User: The surface this nanobody covers is a helical face and a neighbouring strand of a bacterial TusA family sulfurtransferase.

Target: MESVEIKARGIDNGKFPIVLTKRIVEILREPEMSIEVKAGQITEDVCLLLDSIGYVVTAKKPMDGWMMLKAVKAKRQ

Starting nanobody: DVQLVESGGGLVQAGGSLGLSCAASGTILIIIMAGWYRQAPGKQREMVATSIIGEPPYYADSAKGRFTISRDNAKNTVYLQMNSLKPEDTAVYYCNYFLLTPHKRVDEYWGQGTQVTVSS

Predicted starting complex, target first:
């Protein structure tokens, strides 16, 4: 399964991880991804973005001040 | 492996101009996000300008109208043109990249910093 790894846990700006994730999805269109982002509101906003563009978040793993997210593109049967 | 090299820093009088550049070397596919940050002694590092592919540039309020971020994707280089410089712009300036590599990984990279000093 094709996937992309996005290491964005260093981004403090609340908007940039959302825009970054959206652009990567548009460029690569991978069915699976993992994303590292700061914990808190940034994580929630990235999850909302992923849902809005057709991805299901399948894992949220808390780390020390950041989150590892896994998401897969929802398939239509 | 990827390395970032900043250049263009120096001493300039207030009201003057200075151009910074940040070149990436190594195997990369795309610069997804690039930015310039600055840190004065005893202060927190702050964003000055950010370029995200497919987006208009983002600027801190202190930089709007005076600074311009641009990029040359063929050279894997990002620039910061700084005009109308003020003593409060004195800081170490760092470039920051989020790069897509051939291994489908987007990673963060930082330059070593270049000193900008604006005399009154």
């Amino acid at each position: 399964m094709e996937s992309v790894e996005i290491k964005a846990r260093g981004i403090d700006n609340g908007k940039f991880p959302i825009v970054l994730t959206k652009r990567i999805v548009e460029i690569l269109r991978e069915p699976e991804m993992s994303i590292e982002v700061k914990a808190g509101q940034i994580t929630e906003d990235v999850c909302l973005l992923l849902d809005s563009i057709g991805y299901v978040v399948t894992a949220k793993k808390p780390m020390d001040g950041w989150m590892m997210l896994k998401a897969v593109k929802a398939k239509r049967q | 492996d990827v390395q970032l090299v900043e250049s263009g820093g120096g001493l300039v009088q207030a009201g003057g101009s200075l151009g910074l550049s940040c070149a990436a070397s190594g195997t990369i596919l795309i610069i997804i996000m690039a930015g310039w940050y600055r840190q004065a002694p005893g202060k927190q590092r702050e964003m000055v300008a950010t370029s995200i592919i497919g987006e208009p540039p983002y600027y801190a309020d202190s930089a709007k109208g005076r600074f311009t971020i641009s990029r040359d994707n063929a050279k894997n280089t990002v620039y910061l043109q700084m005009n109308s410089l003020k003593p409060e712009d004195t800081a170490v300036y760092y470039c920051n990249y989020f790069l897509l590599t051939p291994h489908k990984r987007v990673d963060e990279y930082w330059g070593q910093g270049t000193q900008v000093t604006v005399s009154s």

How do they meet?

Advisor: The binder's CDR1 and CDR2 sit on the helical face, around target F16, L20, R23 and I24, while CDR3 pairs backbone to backbone with the strand at target E5 and K7. Numbering is sequential along each chain, not an antibody scheme. However plausible, all structures and binding effects here are computed, not measured.

User: The starting design is our first reference. Would dropping G54P with Y58L mean missing a better predicted binder?

Advisor: No, predicted binding declines sharply. In CDR2, L58 keeps tyrosine's contact with target F16 but loses K15. P54 makes no lasting contact, and binder I53 and E55 lose their packing and salt bridge, respectively, with target R23. Proline may distort this turn, though either mutation could be responsible.

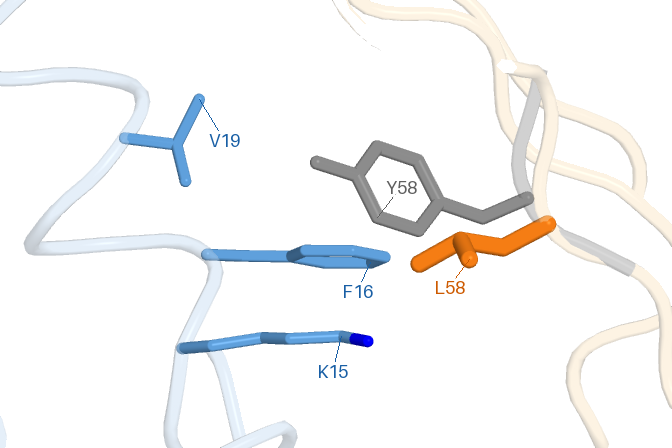
Y58L beside target K15, F16 and V19, with the old side chain gray, the new one orange and target residues blue. In every panel, a dashed line is a polar contact in that particular model; the discussion ignores those that don't recur across predictions.

User: Compare F98H plus D107E with the reference: which is predicted to bind more tightly?

Advisor: The reference, by far. In CDR3, H98 still touches target I11, adds L20 and hydrogen-bonds to the K7 backbone, while E107 gains a salt bridge to K7. These gains don't explain the decline, although burying a more polar ring may be costly.

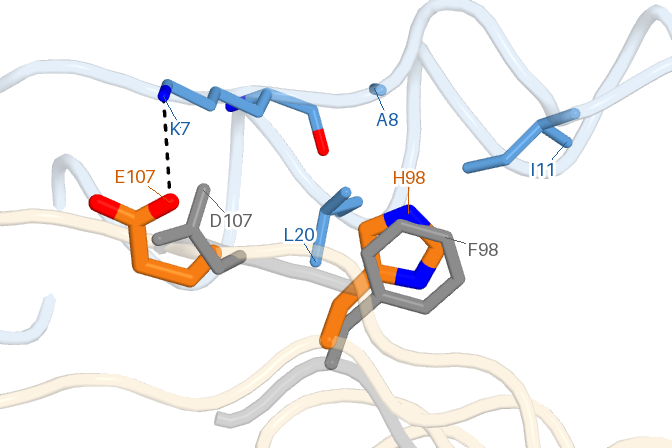
F98H and D107E with target K7, A8, I11 and L20.

User: Is the R105H, V106Q variant expected to be a stronger binder?

Advisor: No, it is predicted to be weaker. H105 gives up arginine's salt bridge to target E5, and binder K104 loses its backbone bond to that residue. Q106 still lies against target I6 and I24, but its amide may suit those hydrophobic neighbours poorly.

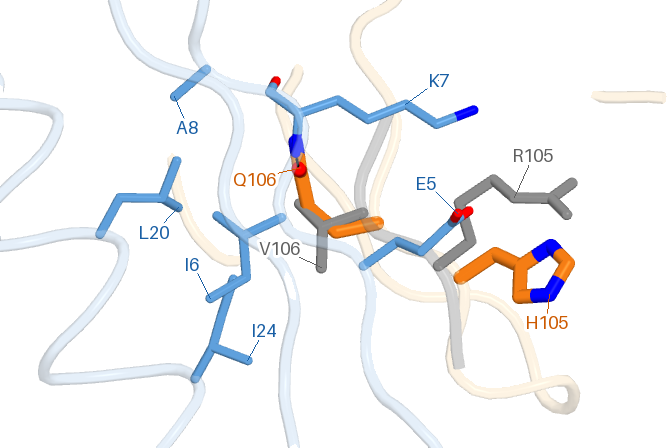
R105H and V106Q near target E5, I6, K7 and I24.

User: Classify the predicted effect of K104R with V106A on binding: increased, decreased or unchanged?

Advisor: Increased in the predictions, so this becomes the reference. R104 keeps the salt bridge to target E30, adds one to E2, and lies along S3 and V4. A106 sheds valine's contacts with target I6 and I24 but retains the backbone bonds to E5 and K7. Binder F98 now reaches target I6 and K7. Alanine may let CDR3 settle closer, but this round cannot separate the mutations.

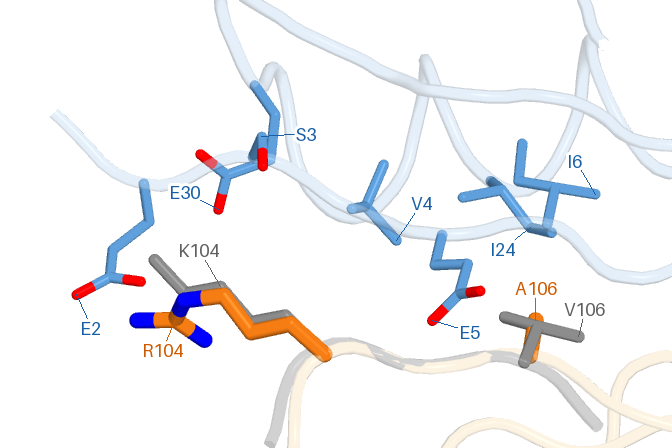
K104R and V106A with target E2, V4, E5, I6, I24 and E30.

User: I'm tempted to drop Y58D with F98E. Would I miss a predicted improvement?

Advisor: No, computed binding falls steeply. Binder Y58 rests on target F16 in the reference, and F98 nestles among target I6, K7, A8, I11 and L20. The variant cannot be placed reliably, so its contacts are unknown. Carboxylates are probably poor substitutes for rings on such hydrophobic surfaces.

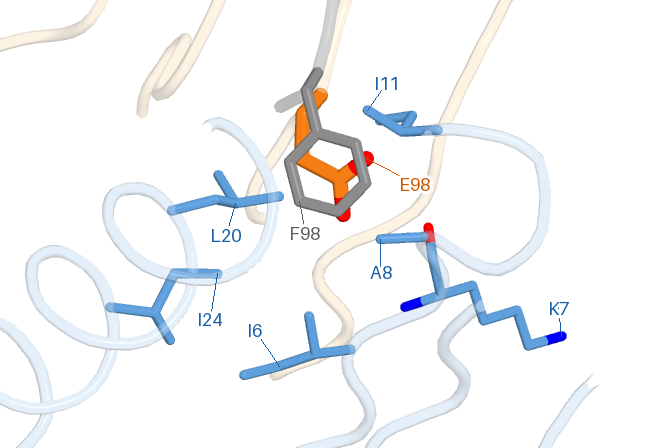
F98E with target I6, K7, A8, I11 and L20.

User: Which is modelled as tighter, I30L with F98Y or the reference?

Advisor: The reference, by a wide predicted margin. In CDR1, L30 touches target I27 just as isoleucine does. Y98 hydrogen-bonds to the target's K7 backbone but loses I6 and A8. Histidine makes that bond too, also in a losing pair, which suggests that a nonpolar fit matters more here.

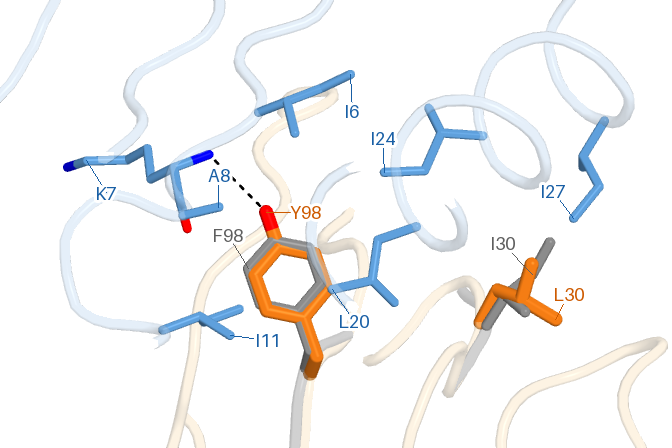
I30L and F98Y near target I6, K7, A8, I11 and I27.

User: Does I32L with M33R make a stronger predicted binder?

Advisor: No, it is expected to be much weaker. In CDR1, L32 adds target R23 to its contacts with L20 and I24, while R33 keeps target F16 but loses L20. Binder I53 and G54 also lose their backbone bonds to target R23. A charge on this hydrophobic face plausibly unsettles the adjacent CDR2.

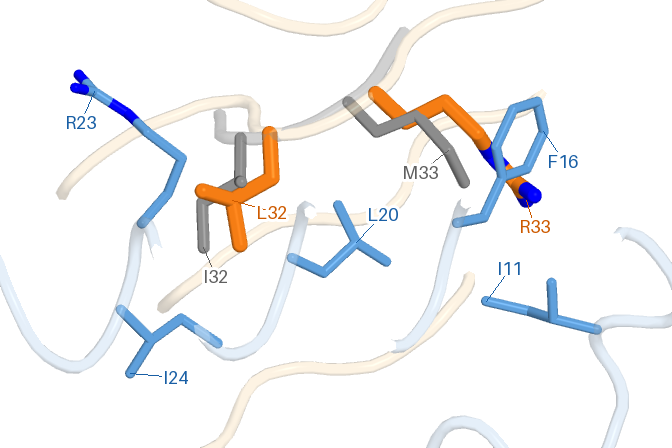
I32L and M33R among target F16, L20, R23 and I24.

User: How would you classify the effect of R105K with A106L?

Advisor: Predicted binding is greatly decreased. K105 keeps the salt bridge to target E5 but sits near the like charge of K7. L106 reaches target I6, L20 and I24, yet binder F98 loses target I6 and K7, and binder I30 leaves target I27. Extra bulk at 106 may compete with F98 for room.

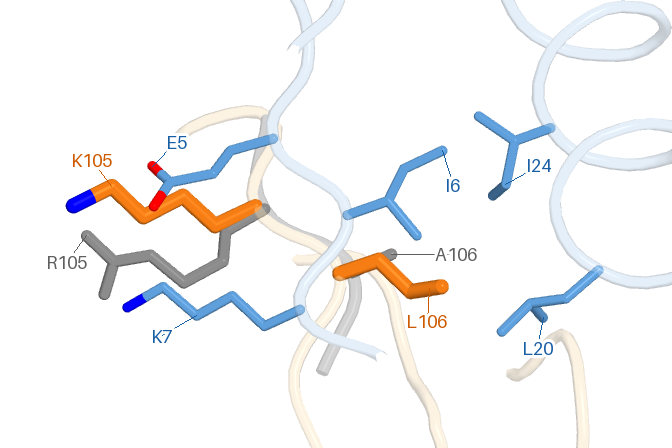
R105K and A106L with target E5, I6, K7, L20 and I24.

User: If I drop I32L with R105V from the panel, do I lose anything?

Advisor: Yes, keep it: it is predicted to bind better and becomes the reference. L32 holds target I24 but lets go of L20. V105 stays against target K7 without the E5 salt bridge, and binder I53 regains its packing against target R23. Removing a positive charge beside target K7 may help. Since I32L is tolerated here, M33R is the likelier cause of that earlier pair's decline.

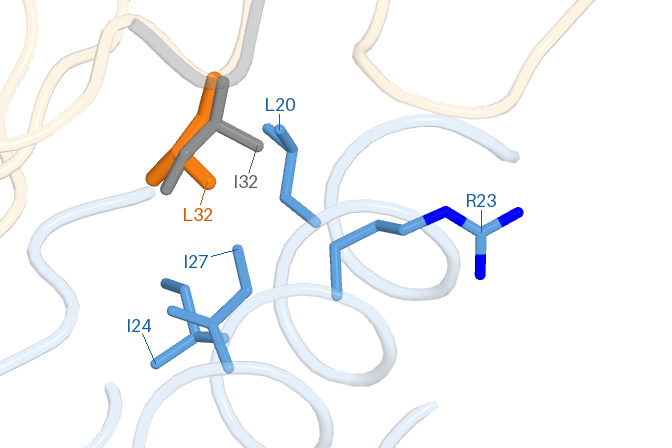
I32L beside target L20, R23, I24 and I27.

User: Compare E55D plus D107E with the new reference. Which comes out ahead?

Advisor: Neither; predicted binding looks equivalent, so the reference stays. The shorter D55 loses target V19 but preserves the salt bridge to R23, and E107 leans on target K7 as aspartate does. Tolerance of D107E here points toward F98H as the trouble in the second round.

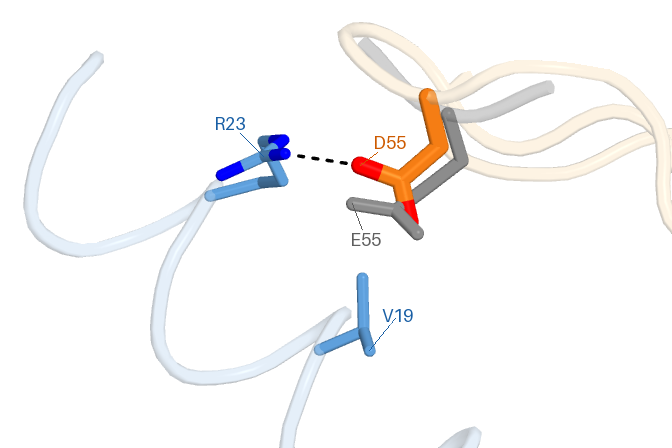
E55D with target V19 and R23.

User: Is the L99I, R104Q variant computed to bind more strongly?

Advisor: Yes, it is predicted to be stronger, and both mutations carry forward. Q104 trades the salt bridge with target E30 for a hydrogen bond, bonds to the S3 backbone and rests against V4 and L28, while staying paired with E5. A neutral amide seems to fit this partly polar spot. Neither residue at binder position 99 makes lasting target contact, though I99 could help indirectly by shaping CDR3.

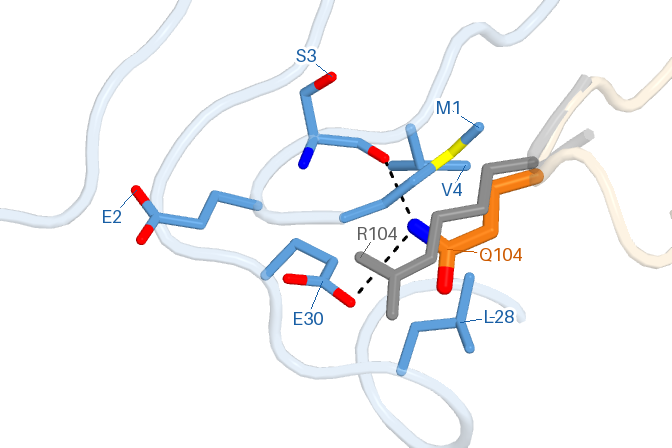
R104Q near target S3, V4, L28 and E30.

User: Is predicted binding increased, decreased or unchanged by A106N with D107W?

Advisor: Decreased, and the computed drop is large. N106 touches target I6 and L20 but forfeits alanine's backbone bonds to E5 and K7. W107 merely keeps the contact with target K7, and binder Q104 loses its bond to target S3. Disrupted strand pairing is a likely cause, and either mutation could bring it about.

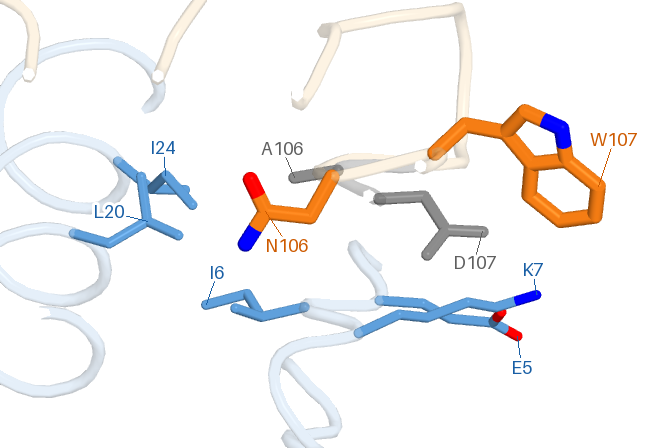
A106N and D107W with target E5, I6, K7 and L20.

User: Would leaving out I52F with V105M mean missing a better candidate?

Advisor: No, modelled binding is far weaker. F52 extends from target F16 to V19 and L20, and M105 adds target E5 to K7. However, binder I53 loses its backbone bond to target R23, and binder E108 comes off target I11. The larger side chains may gain contact by displacing their neighbours.

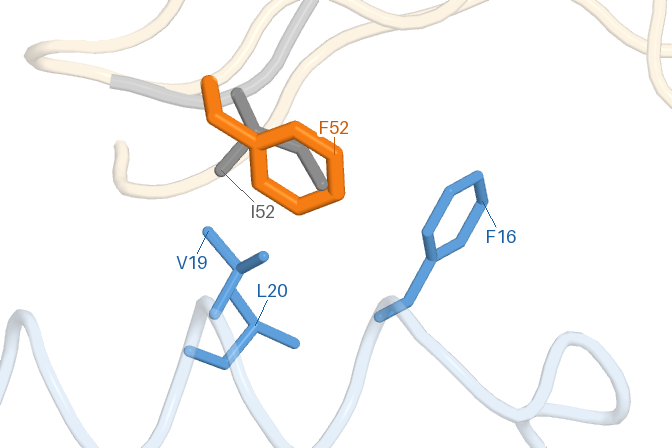
I52F beside target F16, V19 and L20.

User: Between I52P with E108I and the reference, which is expected to hold the target more tightly?

Advisor: The predictions favor the reference. P52 still meets target F16, but R23 loses its bonds to the binder's I53 and G54 backbones and its salt bridge to binder E55. In CDR3, I108 gives up glutamate's contacts with target G10 and I11. Both loops lose something, so the blame cannot be assigned.

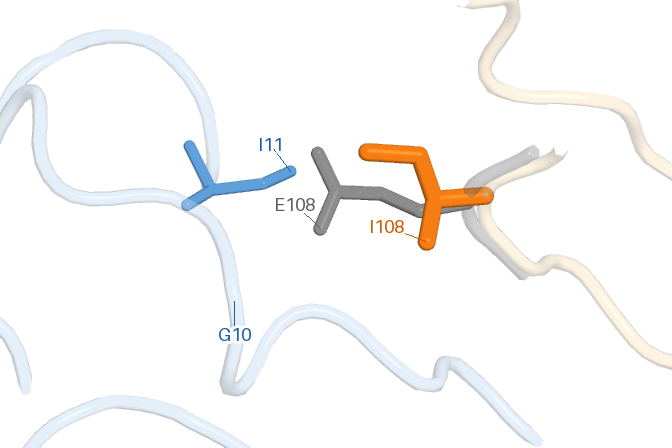
E108I with target G10 and I11.

User: Is D107E with E108Q a stronger binder in the predictions?

Advisor: No, it is expected to bind about as well, and the reference stands. E107 remains against target K7, while Q108 keeps target I11 and hydrogen-bonds to the G10 backbone. A negative charge at 108 therefore seems dispensable.

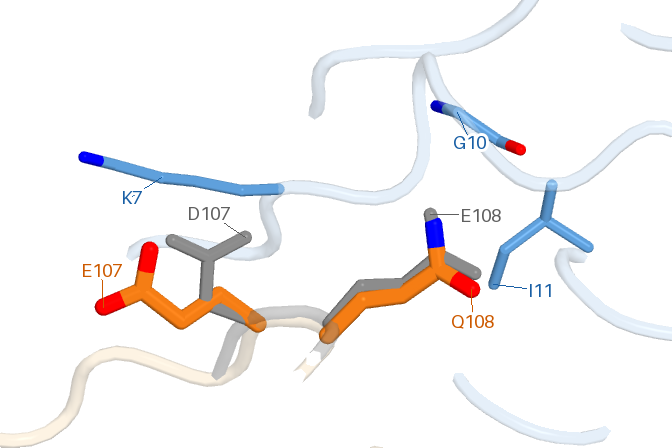
D107E and E108Q near target K7, G10 and I11.

User: Classify the effect of T50Y with H103I.

Advisor: Predicted binding is decreased. In CDR2, Y50 contacts target F16 as threonine does. In CDR3, I103 only grazes target M1, where histidine has no lasting contact. These contacts leave the decline unexplained.

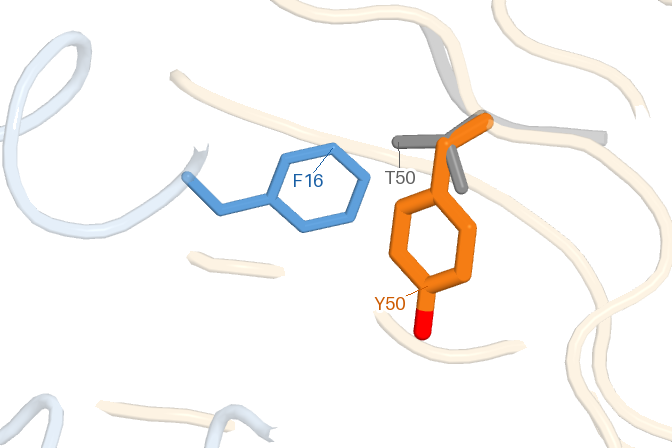
T50Y beside target F16.

User: Suppose I drop Y58E with Q104I. Am I passing up a predicted gain?

Advisor: No, computed binding declines a great deal. E58 gains a salt bridge to target K15 and a hydrogen bond to N13 but leaves F16, as do binder M33 and T50. I104 keeps its backbone pairing but lacks glutamine's hydrogen bonds to target S3 and E30. The new polar contacts apparently cannot offset these combined losses.

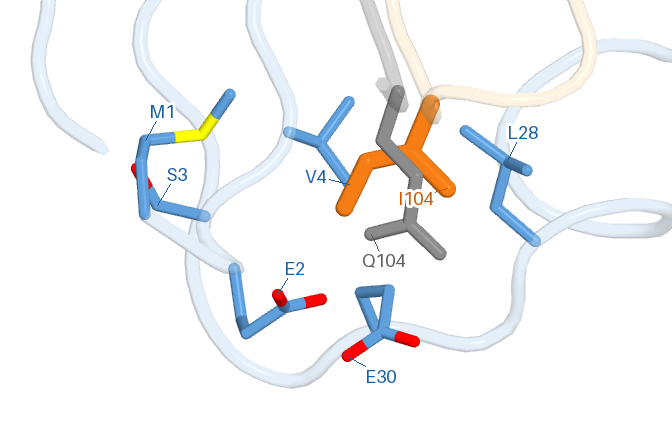
Q104I with target S3, V4, L28 and E30.

User: Which design is best overall?

Advisor: The reference from the L99I, R104Q round. Relative to the start it carries I32L, L99I, K104Q, R105V and V106A. It is predicted to bind far better, with a confidently modelled interface.

Final nanobody: DVQLVESGGGLVQAGGSLGLSCAASGTILIILMAGWYRQAPGKQREMVATSIIGEPPYYADSAKGRFTISRDNAKNTVYLQMNSLKPEDTAVYYCNYFILTPHQVADEYWGQGTQVTVSS

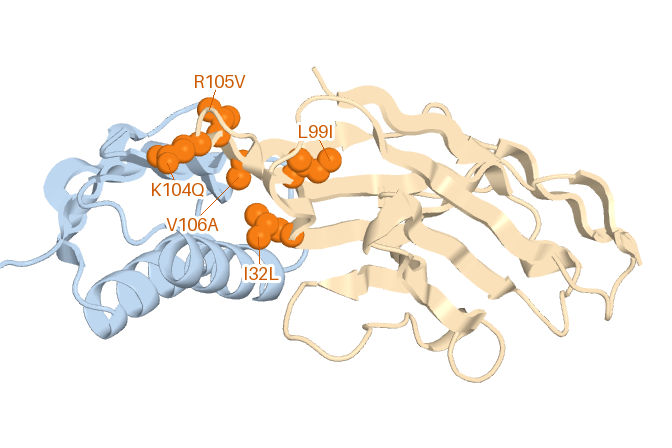
The whole final complex, with the target pale blue, the binder pale orange and side chains that differ from the start as orange spheres.

User: What does this target want from a binder?

Advisor: Mutations come in pairs here, so individual preferences are inferences. On the helical face, the predictions favor uncharged, largely hydrophobic cover for target F16 from binder M33, T50, I52 and Y58, with aliphatic residues at 30 and 32 against target I27 and I24. They also favor a CDR2 turn that holds target R23 through the backbones of binder I53 and G54 and an acidic side chain at 55.

Along the strand, they favor backbone pairing through binder 104 and 106, with hydrogen-bonding glutamine at 104, neutral valine at 105 and small alanine at 106. Phenylalanine at 98 suits the hydrophobic patch formed by target I6, I11 and L20. Binder 107 and 108 tolerate conservative changes.

The predictions argue against proline at 52 or 54, charge at 33, 58 or 98, polar rings at 98, and added bulk at 50, 52 or 106. Extra contacts tend not to pay when they cost backbone hydrogen bonds or existing hydrophobic packing.